Mutating a nanobody against a Planctomycetota RNA-binding protein

The nanobody covers a patch of this Planctomycetota RNA-binding protein made of a helix face, an exposed strand edge and neighboring loops, mostly using CDR3. All structures and binding changes here are computed predictions, not experimental observations.

Target: MAGKMKSMSEILGELVPKLRPKGSKTQQRLWEAWKDAIGREKAGYTKISAFRKGTLHVEVESPAMLQEITGMNKTRIKEAMTGKLKGVFLADIRLKLAKD

Starting binder: QVQLQESGGGLVQAGGSLRLSCAASGSTSSIFFTGWYRQAPGKEREFVAGIDGGGSTTYADSVKGRFTISRDNAKNTVYLQMNSLKPEDTAVYYCAVANGRLGPNVISRGKFYDYWGQGTQVTVSS

Numbering runs sequentially along each chain, with no antibody scheme. Mutations are always in the binder, and the partners they touch belong to the target.

The first mutant is G53→Y + R109→K. G53 in CDR2 has no steady contact, while R109 in CDR3 forms a salt bridge with target E61. The pair may make the binder more potent than the start, and both mutations carry forward. Y53 rests against target P21 and hydrogen-bonds to Q28, and K109 keeps the salt bridge. Tyrosine's reach is a plausible reason, though this mutant cannot separate the two.

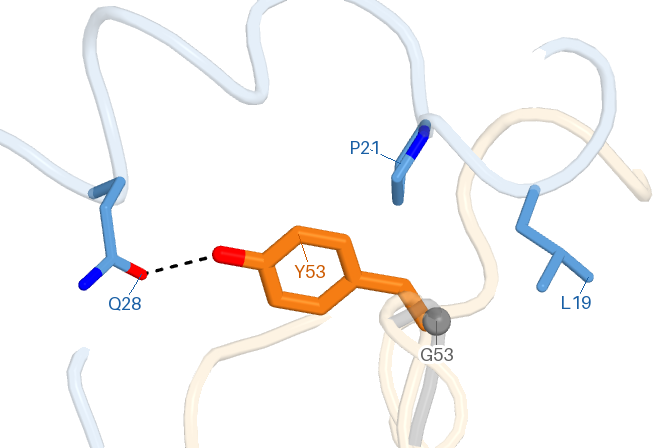
G53→Y near target L19, P21 and Q28, with the old binder overlaid on the new pose (old side chain gray, new orange, target blue). Throughout, dashed lines are the polar contacts of just the one model drawn; the text goes by what most predictions agree on, which may be fewer bonds.

R101→L + V106→S changes two CDR3 residues. R101 hydrogen-bonds to target Q28, lies against W31 and pairs with the I48 backbone, while V106 touches Y45 and E61. With these changes, the best design so far is expected to remain the better binder. L101 contacts target Q27, W31 and I48, but S106 reaches only G44. Losing either the valine's packing or the Q28 bond could be responsible.

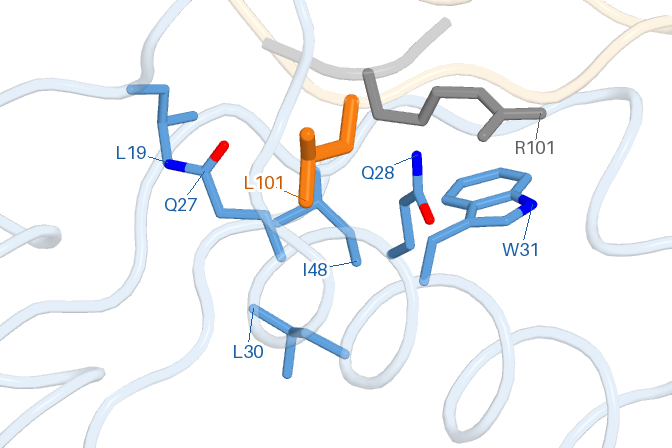
R101→L near target Q27, Q28, W31 and I48.

Y53→K replaces the ring touching target P21 and Q28. It probably impairs binding severely. No reliable pose emerges, but a flexible, charged chain is presumably a poor substitute for a broad ring.

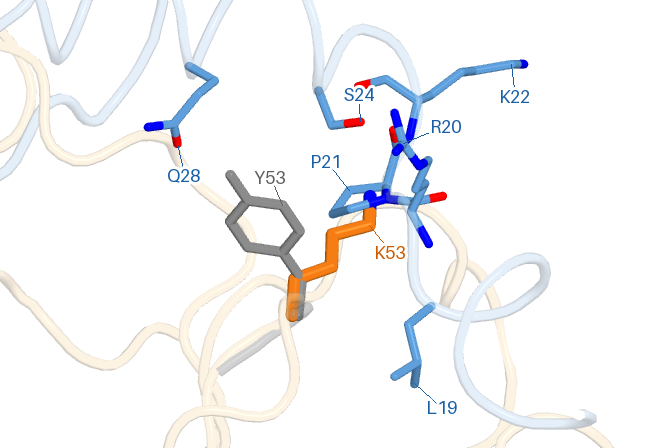
Y53→K overlaid on the earlier pose, near target R20, P21, S24 and Q28.

R101→I removes the arginine contacting target Q28 and W31. This may make the binder more potent, and the mutant becomes the best design so far. I101 sits against target Q27 and W31 and keeps the I48 backbone bond, while binder N99 regains a hydrogen bond to target K47 lost in the first mutant. A branched hydrocarbon seems to suit the tryptophan surface.

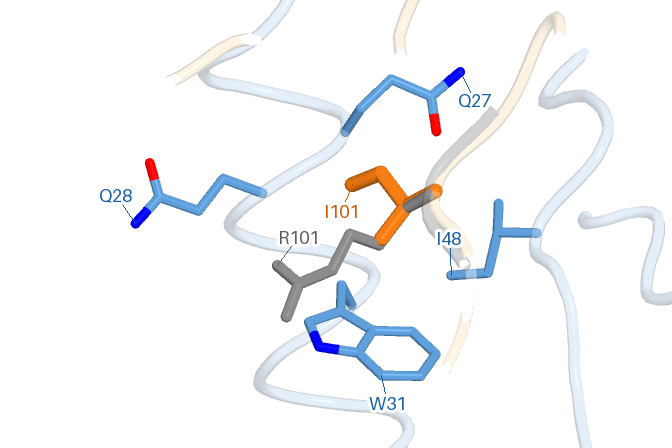
R101→I near target Q27, Q28, W31 and I48.

In N99→D + G100→R, N99 starts out bonded to target K47, and G100 only grazes K47, I48 and S49. The best design so far is predicted to stay far ahead. D99 makes a backbone hydrogen bond to target Q27 and R100 bonds to the S49 backbone, but I101 loses its backbone bond to I48. The added bulk may pry CDR3 off the strand.

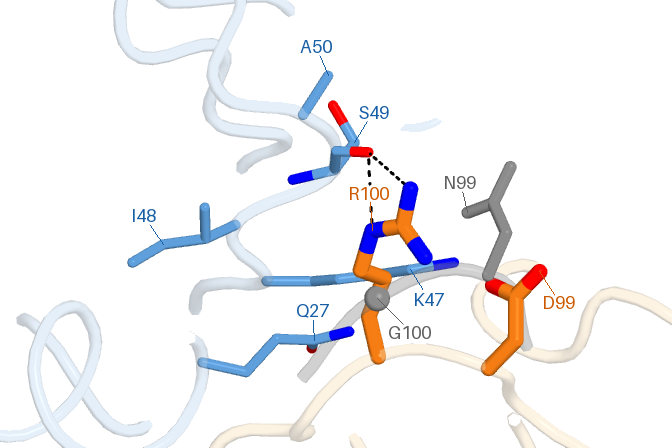
N99→D + G100→R near target Q27, K47, I48 and S49.

Y53→H + L102→W alters the tyrosine, now spanning target R20, P21, S24 and Q28, and a leucine lying on K47. Binding probably suffers greatly. Without a trustworthy pose, neither the smaller ring at 53 nor the bulk at 102 can be singled out.

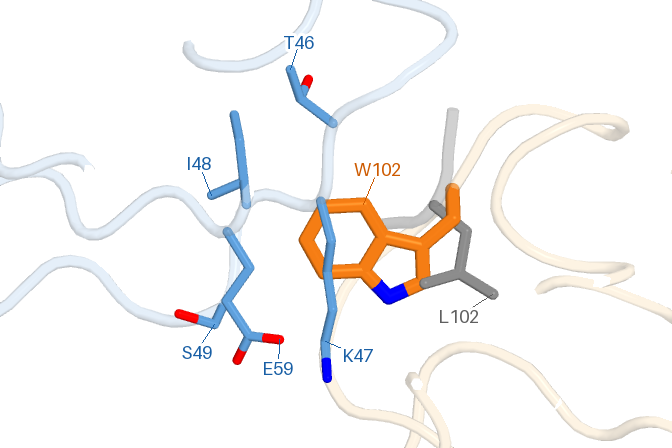
L102→W overlaid on the earlier pose, near target T46, K47 and E59.

G103→S adds a side chain where the binder backbone pairs with target T46. It may leave the binder far less potent. The complex cannot be placed with confidence, but this spot plausibly needs glycine's small size or backbone freedom.

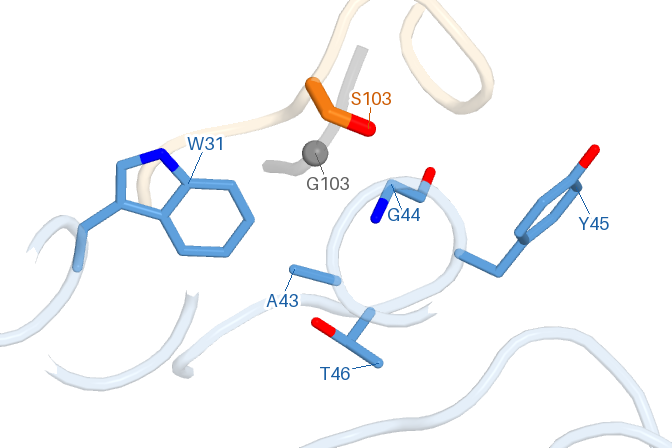
G103→S near target W31, G44, Y45 and T46.

K109→R restores the original residue at the salt bridge to target E61. The mutant is expected to roughly match the best design so far, so K109 stays. Arginine makes the same bridge, which suggests that either positive charge serves and that Y53 drove the first gain.

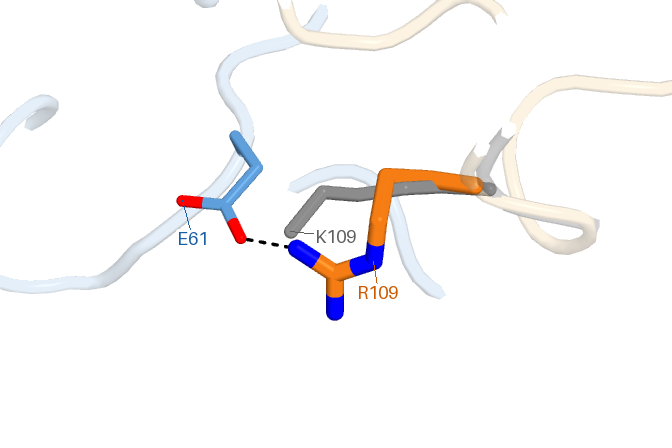
K109→R beside target E61.

Y53→V + L102→K swaps the ring on target R20, P21, S24 and Q28 and the leucine on K47. This probably weakens binding sharply. No dependable structure shows why, although valine offers less surface and lysine could repel K47.

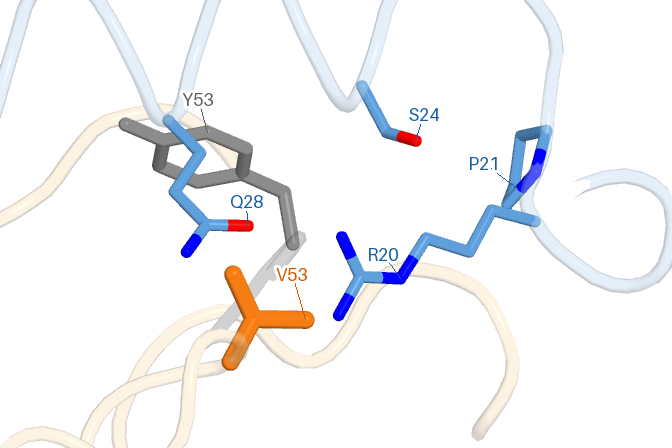
Y53→V near target R20, P21, S24 and Q28.

N99→E + F112→I changes the asparagine bonded to target K47 and a CDR3 ring nestled among target K47, E59, E61 and A98. The result may be a much less potent binder. E99 hardly reaches the target, and I112 loses E59 and E61. Thinner packing likely contributes, though the two effects are entangled.

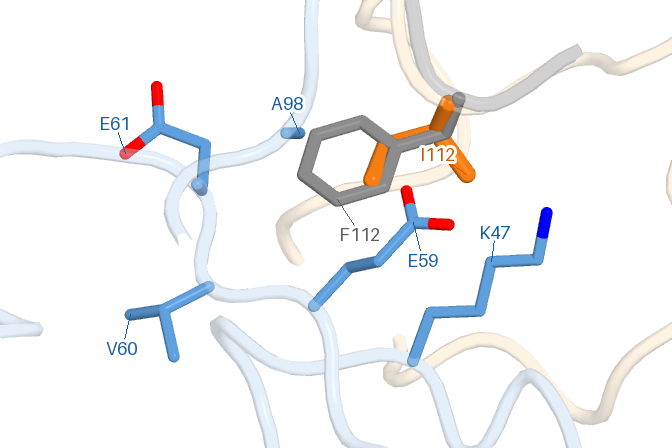
F112→I near target K47, E59, E61 and A98.

K109→R + F112→Y alters two residues that both touch target E61. The best design so far is predicted to remain the better binder. R109 keeps its bridge, while Y112 gains hydrogen bonds to E61 but leaves E59. Since K109→R alone is about neutral, the hydroxyl is the likelier cause, perhaps because it shifts the ring.

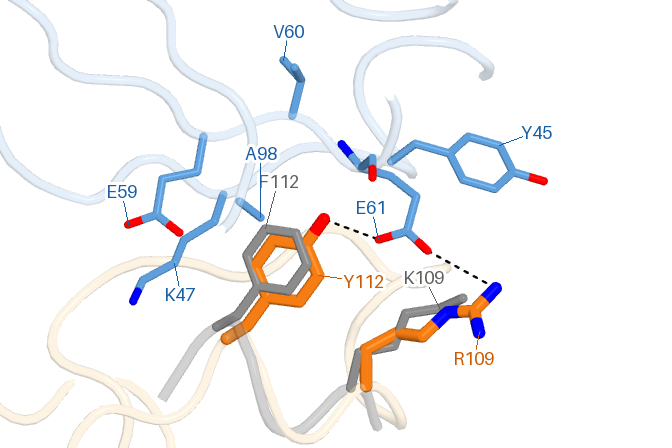
K109→R + F112→Y near target K47, E59, E61 and A98.

F32→L + G100→S changes a CDR1 ring on target S24 and Q27 and the glycine skimming the strand. It probably impairs binding badly. L32 keeps both contacts and S100 bonds to the target I48 backbone, but the bonds from I101 to I48 and from N99 to K47 disappear. Again, a side chain at 100 may disturb backbone pairing, though it is not tested alone.

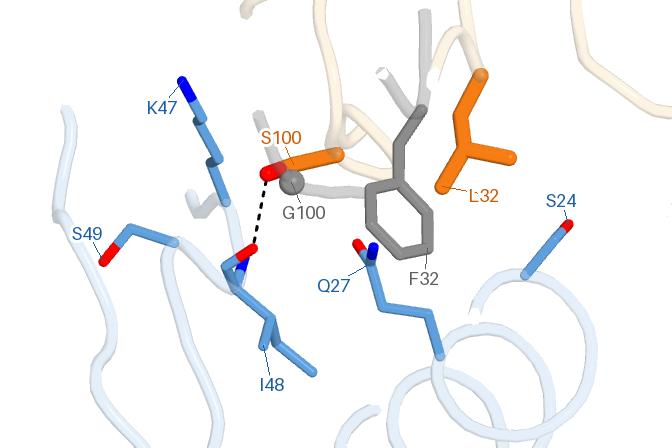
F32→L + G100→S near target S24, Q27, K47 and I48.

F112→W enlarges the ring among target K47, E59, E61 and A98. It may render the binder far less potent. W112 retains these partners and adds V60, but binder K111 loses its hold on target E61 and A98, and Y53 slips off P21. The larger ring seems to fit at the expense of other contacts.

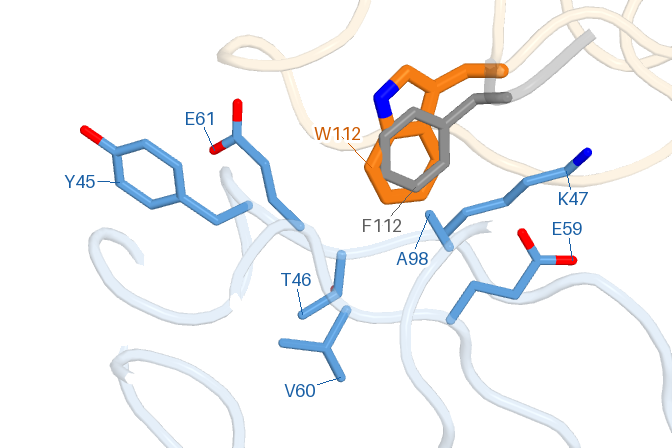
F112→W near target K47, E59, V60, E61 and A98.

L102→S + P104→L replaces residues resting on target K47 and G44, respectively. The best design so far is expected to bind far better. The pose is too uncertain to read, so lost leucine packing and lost proline rigidity are only guesses.

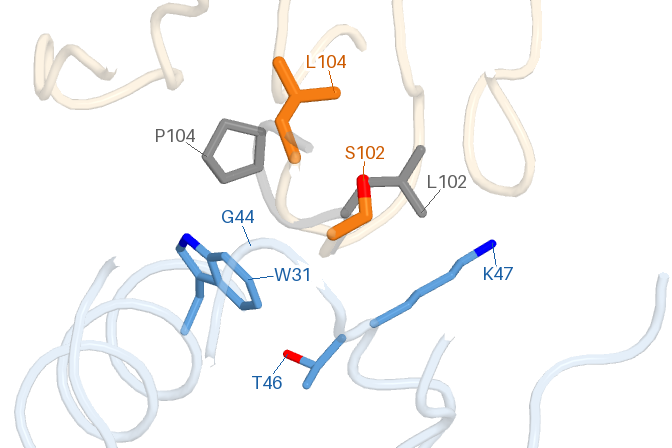
L102→S + P104→L near target W31, G44, T46 and K47.

N99→K + V106→I changes the asparagine bonded to target K47 and the valine on Y45 and E61. It probably makes little difference to binding and is not kept. The new lysine makes scant contact, while I106 adds target T46 and K47. Either the hydrogen bond matters little or the extra packing offsets its loss.

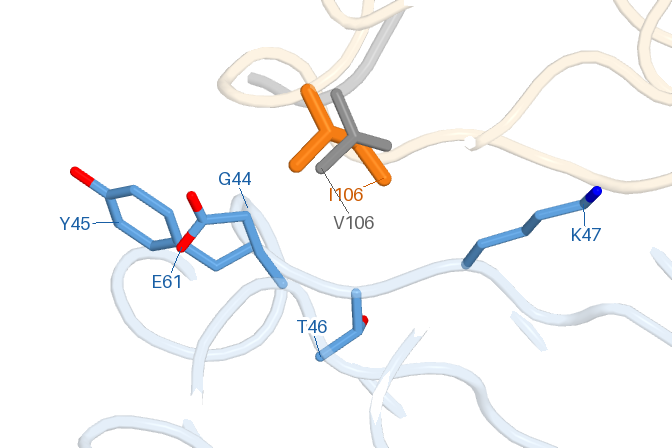
V106→I near target Y45, T46, K47 and E61.

I101→A trims the side chain lying on target Q27 and W31. This may lower the binder's potency. A101 keeps W31 and the I48 backbone bond but no longer reaches Q27, suggesting that a methyl group fills too little space.

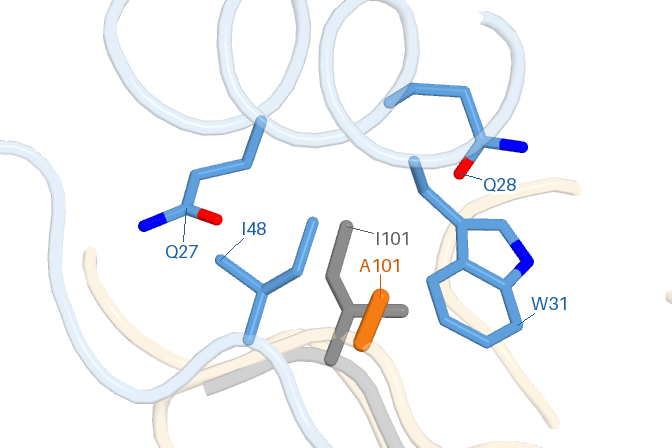
I101→A near target Q27, Q28, W31 and I48.

A98→E + P104→S changes the binder's own A98, which just brushes target K47, and the proline on G44. The best design so far is predicted to win by a wide margin. There is no credible pose to explain it, though a crowded glutamate or a looser loop could each distort CDR3.

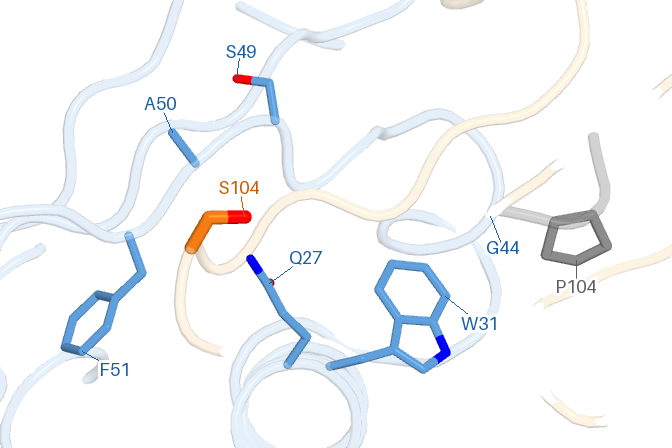
P104→S overlaid on the earlier pose, with target Q27, W31 and G44.

F112→N puts a small amide in place of the ring on target K47, E59, E61 and A98. It probably impairs binding. N112 holds K47 and hydrogen-bonds to E59 but gives up the other two, so the polar bond apparently cannot replace the ring's packing.

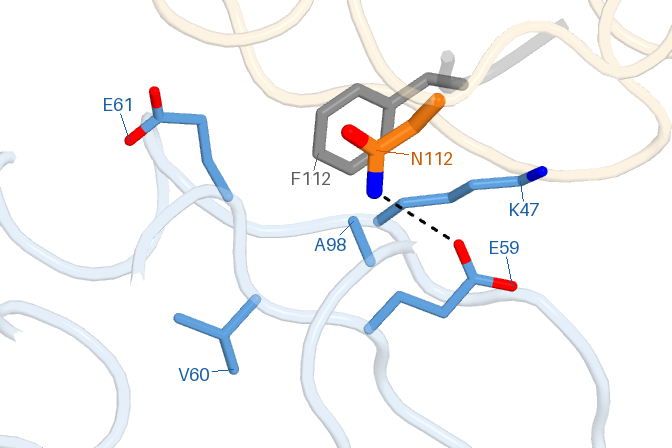
F112→N near target K47, E59, E61 and A98.

I101→Q places a polar chain where isoleucine meets target Q27 and W31. It may make the binder less potent. Like alanine, glutamine keeps W31 and the I48 bond but loses Q27, consistent with a preference for hydrophobic bulk.

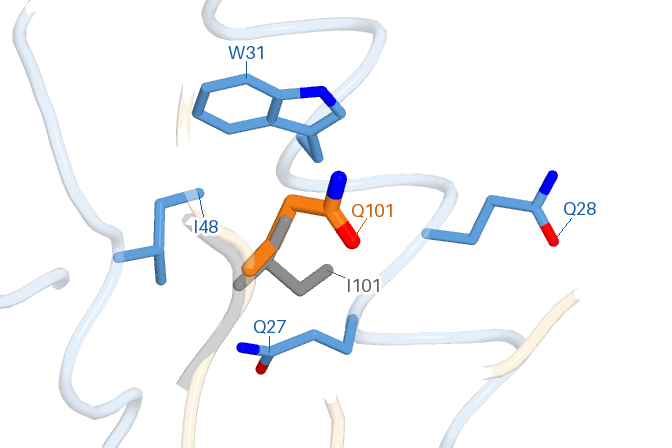
I101→Q near target Q27, Q28, W31 and I48.

The best design overall is G53→Y + R101→I + R109→K. It is predicted to bind far better than the start, with a confidently modelled interface.

Final binder: QVQLQESGGGLVQAGGSLRLSCAASGSTSSIFFTGWYRQAPGKEREFVAGIDYGGSTTYADSVKGRFTISRDNAKNTVYLQMNSLKPEDTAVYYCAVANGILGPNVISKGKFYDYWGQGTQVTVSS

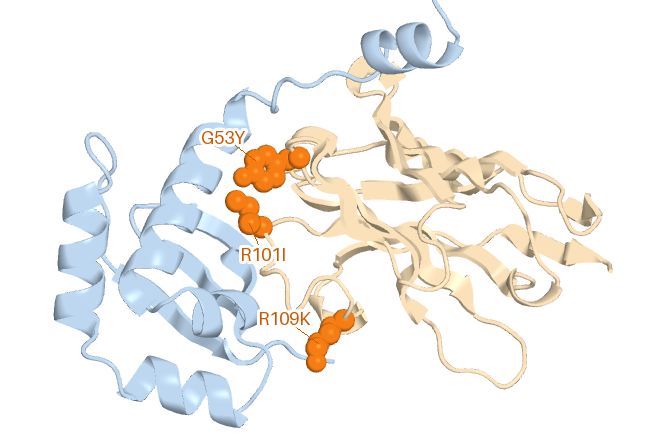
The final complex, with the target pale blue, the binder pale orange and the side chains changed from the start as orange spheres.

The predictions favor a binder whose CDR3 backbone, at 101, 103 and 105, pairs with target I48, T46 and G44. Around that pairing they favor tyrosine at 53 against target P21 and Q28, isoleucine at 101 against Q27 and W31, and phenylalanine at 112 among K47, E59 and E61. Either lysine or arginine at 109 serves opposite target E61. Binder 103 is best left as glycine, and G100, L102 and P104 look worth keeping, although that evidence comes only from double mutants.

The predictions argue against lysine at 53, alanine or glutamine at 101, and a larger, smaller or more polar residue at 112. They also warn against buying a new hydrogen bond at the cost of existing packing or backbone pairing.